# Shaping a nanobody against a Treponema DUF2442 protein

The target is a DUF2442 domain-containing protein from Treponema, possibly a single domain of it. Its site combines strands bearing hydrophobic and charged side chains with a loop running to the C-terminus.

Target sequence: MHEKNGIVYSDNPEPMLTVLEIKHMYSGVYMVKFSNDQIRLFDSTILKGEVFEPLSRPEIYENPMLKYGIVTWNNGQIDCSPEYMYKNSYEYNKSEIVVA

Starting nanobody: EVQLVESGGGLVQPGGSLRLSCAASGRPLRVIFDAWYRQAPGKGRELVAGIIFPGNTHYADSVKGRFTISRDNAKNTLYLQMNSLRPEDTAVYYCAAFGLDDSLGDNTLSNIYFYWGQGTLVTVSS

Predicted complex (target, then binder):
């Protein structure tokens, strides 16, 4: 998150990014609150590969779980790291429906 | 309060087209997602199409390639262009929006509210 004097530590002393809350919105799109207090939108349909195939089924994508700040599905058989979710998410934009 | 009003429904023959519109009014609402849902007789309400930002759209498999969702931010209006309509597209179509209601204070996902329109009927019949 922040670097001082241009020094990059191999252990990265900054706290690990975690997911604090997740809510399924529709069809594998989620609202995600991260430990940096940002709320972002994550589209899980970008997850490709055989291990993620169950996410095409409503009973799987409608039921995310959190294990120690990591999002999981399918009784823990599928997971997605908080850093990946954050990097591939859209910032929550408070764009408005404005009353005329 | 916040009101979403759909228009553009009606009776159309198979293969025809309709364009649904959804306008919002009431107090300012900070929206982060817009969608169209539909409910056929005797069935549950299902997502038809959703849009978060330009370039991030989602469609039900049954409508992909035939329906297009779009939003005109200047007019505060959500659209659903429906082409190549089929009898199984017959349903009441609802627009939906969600956002955080800042009046509740907390920056948590429990403050996300869904707003629904009253619906507009689309009938596709030969």
């Amino acid at each position: 998150m922040h670097e001082k004097n241009g020094i990059v530590y191999s252990d990265n002393p900054e706290p690990m990014l975690t997911v604090l809350e997740i809510k399924h919105m529709y069809s594998g799109v989620y609202m995600v609150k991260f430990s940096n207090d940002q709320i972002r939108l994550f589209d899980s349909t970008i997850l490709k590969g055989e291990v993620f195939e169950p996410l095409s089924r409503p009973e799987i994508y409608e039921n995310p779980m959190l294990k120690y700040g990591i999002v999981t599905w399918n009784n823990g058989q599928i997971d997605c790291s908080p850093e990946y979710m954050y990097k591939n998410s859209y910032e929550y934009n408070k764009s408005e429906i404005v009353v005329a | 309060e916040v009101q979403l009003v759909e228009s553009g429904g009606g009776l159309v023959q198979p293969g025809g087209s309709l364009r649904l519109s959804c306008a919002a009014s009431g107090r300012p609402l900070r929206v982060i997602f817009d969608a169209w849902y539909r409910q056929a007789p005797g069935k549950g309400r299902e997502l038809v199409a959703g849009i978060i930002f330009p370039g991030n759209t989602h469609y039900a498999d049954s409508v992909k390639g035939r329906f297009t969702i779009s939003r005109d931010n200047a007019k505060n209006t959500l659209y659903l262009q429906m082409n190549s309509l089929r009898p199984e597209d017959t349903a009441v179509y609802y627009c939906a929006a969600f956002g955080l209601d800042d009046s509740l204070g907390d920056n948590t996902l429990s403050n996300i509210y869904f707003y629904w329109g009253q619906g507009t009927l689309v009938t596709v019949s030969s």

Nothing here is measured: structures and binding effects are all a model's predictions. Numbering is sequential along each chain, with no antibody scheme, and residues belong to the nanobody unless marked as the target's. Each variant is compared with the baseline, the best design so far.

## Across the CDR loops

The starting nanobody has no reliable pose, so we cannot say what P54 in CDR2 touches. What does P54N do?

Result: The variant ranks far higher and becomes the baseline. N54 makes no lasting contact with the target, so the effect may be indirect, perhaps through freeing the backbone from proline's constraint.

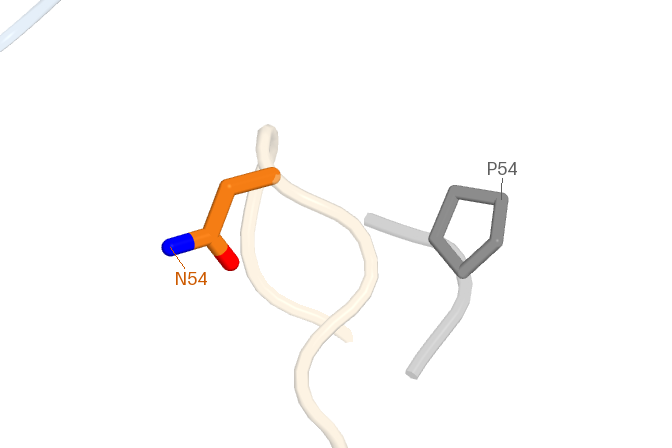
P54N, with the old binder overlaid on the new pose, shows the old side chain in gray and the new in orange; target residues, blue in other close-ups, are too distant to draw. Only one of the repeated predictions is pictured each time, with dashes for its possible hydrogen bonds; the text goes by what most predictions agree on, which may be fewer bonds.

In CDR3, F98 lies against target K23, M25 and M31. What follows when F98Y adds a hydroxyl?

Result: The mutation is predicted to be neutral, and F98 stays. Tyrosine packs only against target M25 but also hydrogen-bonds to its backbone. Contacts elsewhere come and go, plausibly balancing out.

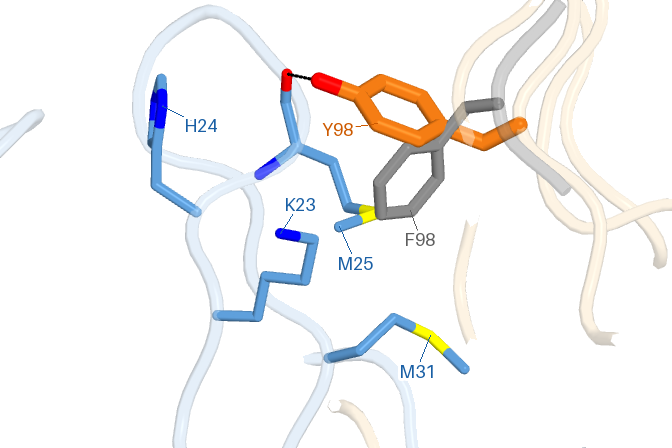
F98Y beside target K23, H24, M25 and M31.

L29 in CDR1 grazes target I97 and V98. How does the larger side chain of L29F fare?

Result: It ranks about level and is not kept. The ring meets target V99, and R30 gains a hydrogen bond to the backbone of target S95, without evident benefit.

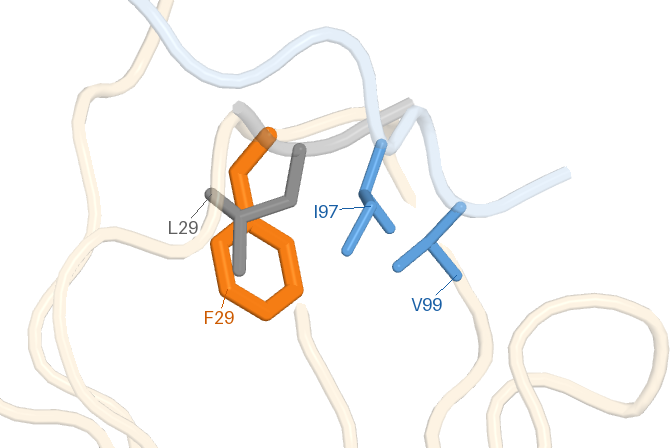
L29F beside target I97 and V99.

## Side chains facing the strands

I32 in CDR1 rests on target M31 and Y92. What happens with the smaller, polar substitution I32T?

Result: The variant is predicted to bind far worse and is dropped. No reliable pose remains, suggesting that this methionine and tyrosine need a nonpolar partner.

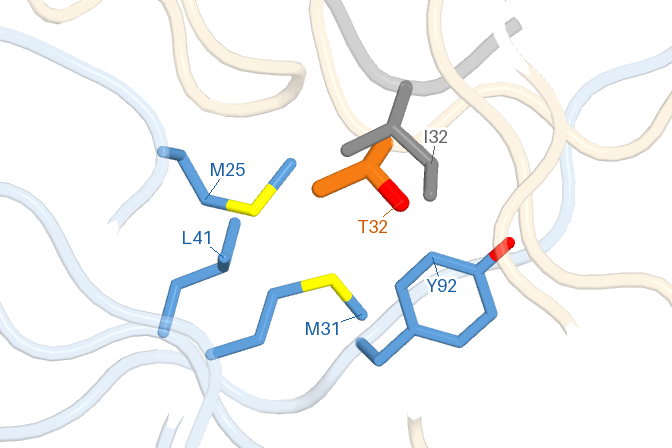
I32T beside target M25, M31, L41 and Y92.

I52 in CDR2 leans on target Y26. What does the same exchange, I52T, do here?

Result: It ranks far lower, so I52 stays. The nanobody can no longer be placed with confidence; threonine probably offers the aromatic ring too little hydrophobic surface.

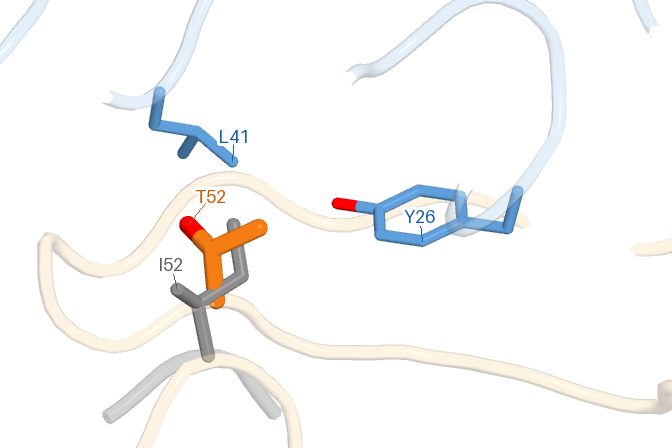
I52T beside target Y26 and L41.

L109 in CDR3 sits among target E21, I22, K23, M31, V32 and I39, its backbone hydrogen-bonding to target E21 and K23. With a glutamate so near, what do you expect of L109R?

Result: It is predicted to destabilize the complex greatly and is discarded. The pose becomes uncertain. Despite the nearby acid, this spot is largely nonpolar, and burying a charge there is probably costly.

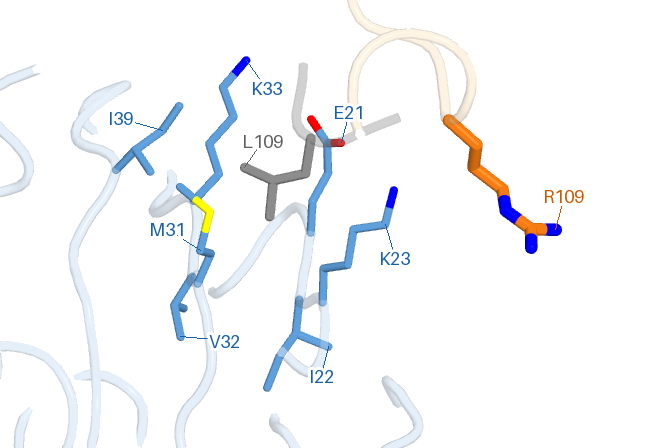
L109R, overlaid on the earlier pose, among target E21, I22, K23, M31, V32, K33 and I39.

## The target's tail and strands

G26 in CDR1 brushes target V99 and A100. What comes of giving it a side chain with G26M?

Result: The modelled interaction gets much weaker, and glycine stays. Methionine only skims target A100; I32 gains contact with target M25, while D106 loses its salt bridge to target K94. The loop may need glycine's backbone freedom.

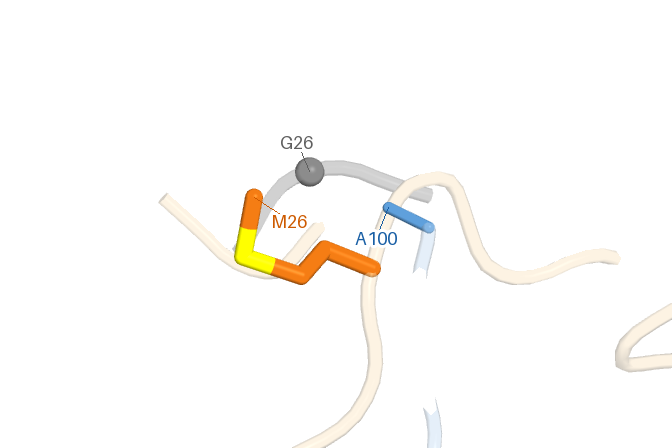
G26M near target A100, with the old binder overlaid on the new pose.

Return to I52, against target Y26. How does I52L, which only moves the side chain's branch, compare?

Result: It is predicted to bind worse and is set aside. Leucine contacts target M25 and L41 instead of Y26, so shape seems to matter alongside hydrophobicity.

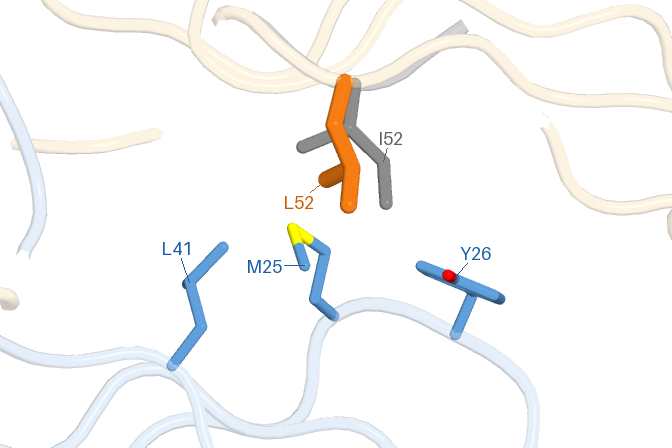
I52L beside target M25, Y26 and L41.

What about L109F, which puts a ring where leucine meets target I22, M31, V32, I39 and their neighbours?

Result: This ranks far lower, leaving L109 in place. As with arginine, no dependable pose emerges. Both replacements are larger than leucine, which suggests that space is tight.

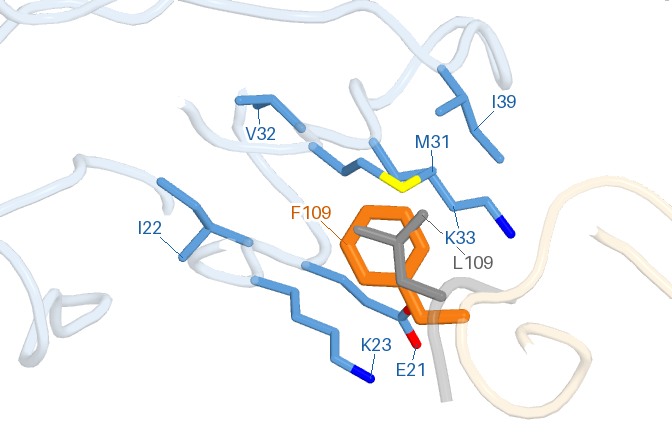
L109F among target E21, I22, K23, M31, V32, K33 and I39.

N107 in CDR3 hydrogen-bonds through its backbone to target K33. What effect does N107V have?

Result: The mutation is predicted to be deleterious and is not kept. Valine touches target I39, but the backbone bond disappears, as does the salt bridge from D106 to target K94. Branching close to the backbone may distort the loop.

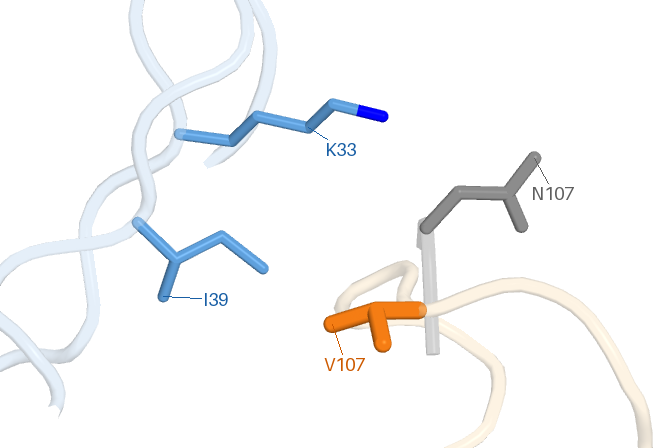
N107V beside target K33 and I39.

F98 contacts target K23, M25 and M31. What if F98E places a negative charge by that lysine?

Result: Predicted binding is far worse, so F98 remains. Glutamate forms a salt bridge with target K23 and still touches target M25. Contact with target M31 goes, as does the bridge from D106 to target K94, but the neutral F98Y loses these too. The missing aromatic ring is the likelier cause.

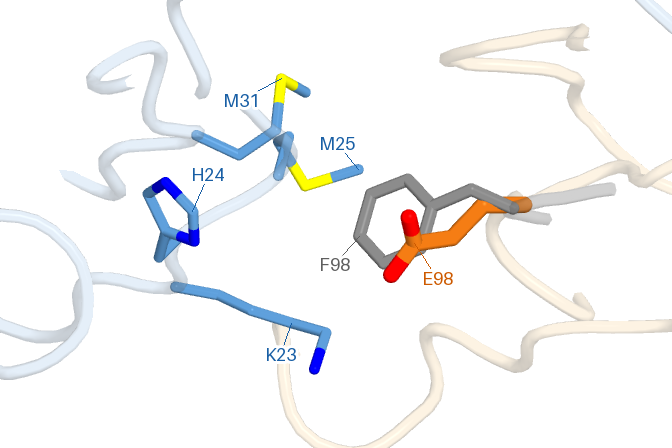
F98E beside target K23, H24, M25 and M31.

I52 touches the ring of target Y26. How does I52F, with a ring of its own, perform?

Result: It is predicted to be strongly deleterious and is dropped. The pose is no longer trustworthy, possibly through crowding. Taken with threonine and leucine, this suggests a close fit to isoleucine.

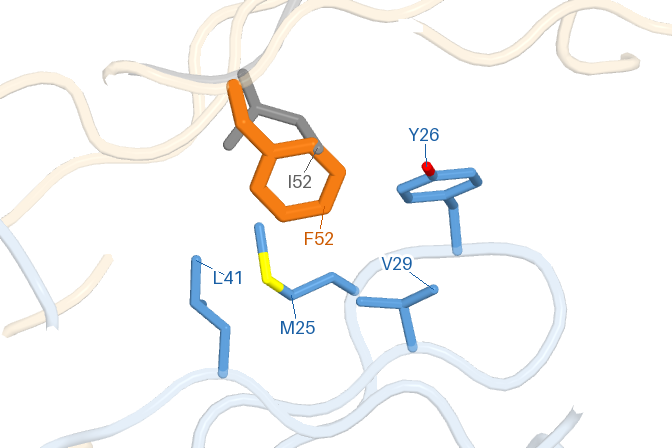
I52F beside target M25, Y26, V29 and L41.

R27 in CDR1 makes glancing contact with target V99. What happens when R27L removes its charge?

Result: The variant ranks far lower, and R27 stays. Leucine finds no stable partner, the pose shifts, and L109 loses contact with target V32. Arginine's own faint contact does not explain so large an effect.

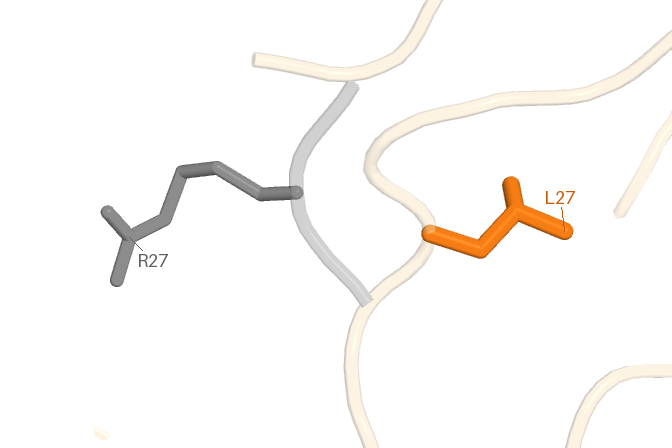
R27L, with the old binder overlaid on the new pose and no target residue near enough to draw.

## Around the target's tyrosines and terminal loop

L100 in CDR3 has no consistent contact with the target. What do you expect of L100Y?

Result: It is predicted to stabilize the complex and joins P54N in the baseline. Tyrosine just reaches target Y92. Its extra length may help, though such light contact is only a partial explanation.

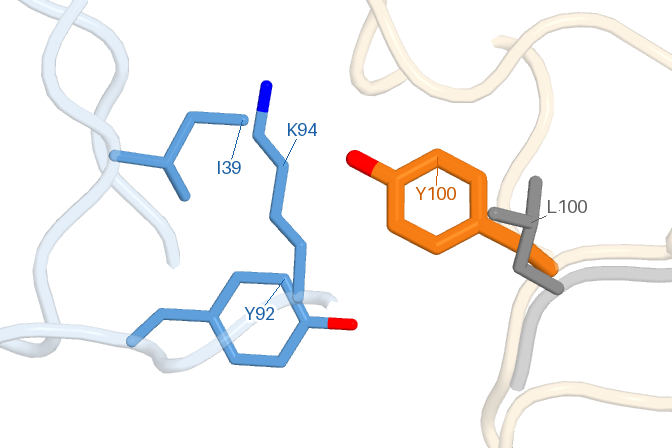
L100Y beside target I39, Y92 and K94.

F33 in CDR1 lies on target M25 and Y26. What does the added hydroxyl of F33Y do?

Result: The modelled interaction gets weaker, so F33 stays. Tyrosine keeps both partners, but framework L47 loses target Y26 and F53 loses target N93. The hydroxyl may disturb neighbouring packing.

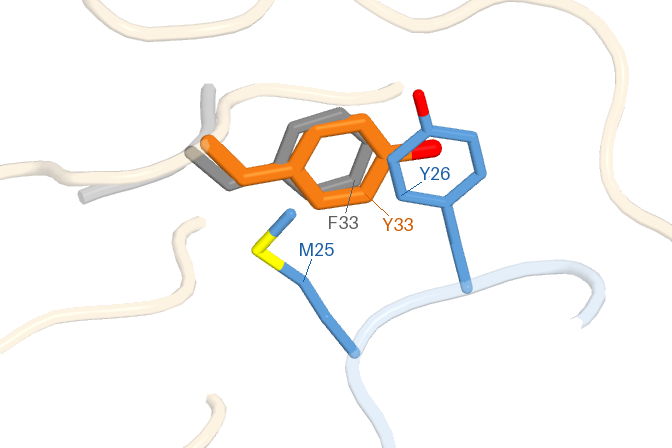
F33Y beside target M25 and Y26.

G99 in CDR3 has no regular partner on the target. What comes of giving it a side chain with G99L?

Result: The variant is predicted to bind better and becomes the baseline. Leucine meets target V98, and the V31 backbone gains a hydrogen bond to target Y92. I52 picks up target L41 and F53 target Y90, while some packing is lost, including F98 against target M31. The new hydrophobic contact plausibly steadies the target's tail.

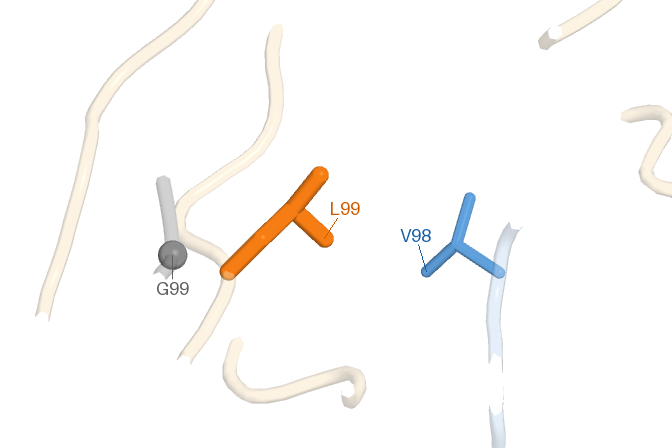
G99L beside target V98.

Y100 now rests against target Y92 and K94. How does Y100T, with a hydroxyl but no ring, compare?

Result: It is predicted to destabilize the complex greatly, and Y100 stays. Threonine holds no lasting contact. Hydrogen bonds from V31 to target Y92 and from N107 to target D37 vanish, and F53 leaves target Y90. The ring seems to supply reach and surface that both threonine and leucine lack.

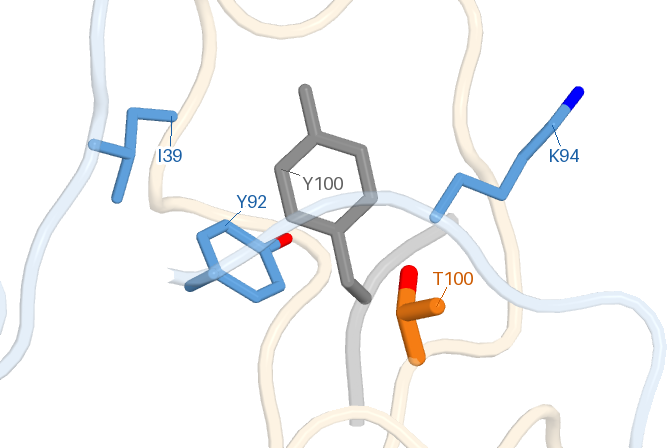
Y100T beside target I39, Y92 and K94.

R30 in CDR1 lies along target K94 and I97 and hydrogen-bonds to that lysine's backbone. What does R30L do?

Result: The ranking is essentially unchanged, and R30 stays. Leucine retains only the packing against target K94, and I52 loses target Y26. A new salt bridge from D102 to target K94 may compensate.

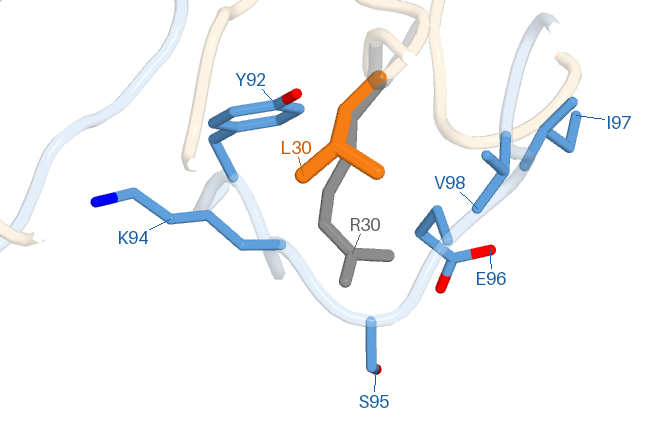
R30L beside target Y92, K94, S95, E96, I97 and V98.

## The whole interface

The best design carries P54N, G99L and L100Y. It ranks far higher than the start, and its interface is predicted with confidence.

Final nanobody: EVQLVESGGGLVQPGGSLRLSCAASGRPLRVIFDAWYRQAPGKGRELVAGIIFNGNTHYADSVKGRFTISRDNAKNTLYLQMNSLRPEDTAVYYCAAFLYDDSLGDNTLSNIYFYWGQGTLVTVSS

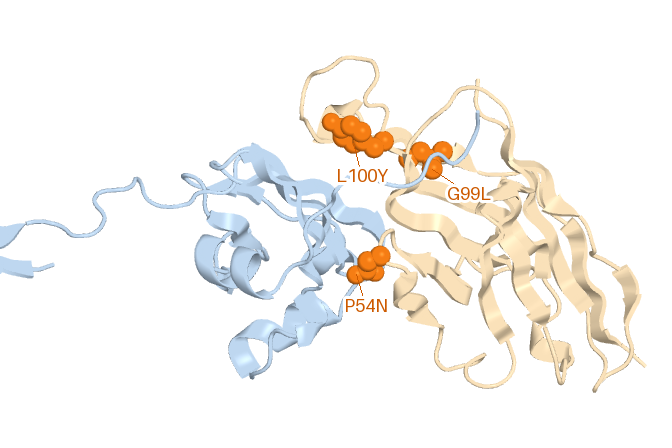
The final complex, with the target pale blue, the binder pale orange and side chains that differ from the start as orange spheres.

What, then, does this target want? On its strands, the predictions favor closely fitted hydrophobic side chains: leucine at 109 among target I22, M31, V32 and I39, isoleucine at 32 against target M31, and isoleucine at 52 with phenylalanine at 33 around target Y26. Position 98 accepts either phenylalanine or tyrosine.

Along the terminal loop, they favor tyrosine at 100 against target Y92 and K94, and leucine at 99 against target V98. Asparagine suits 107, where it hydrogen-bonds to target K33, D37 and K94. Positions 29 and 30 tolerate the mutations tried, whereas G26, R27 and N54 are preferred despite little or no direct contact.

The predictions argue against proline at 54, against trading the hydrophobic anchors for small polar or charged residues, and against extra bulk at 52 or 109. They also caution against trusting a single new contact, since even a salt bridge at 98 does not make up for losing the ring.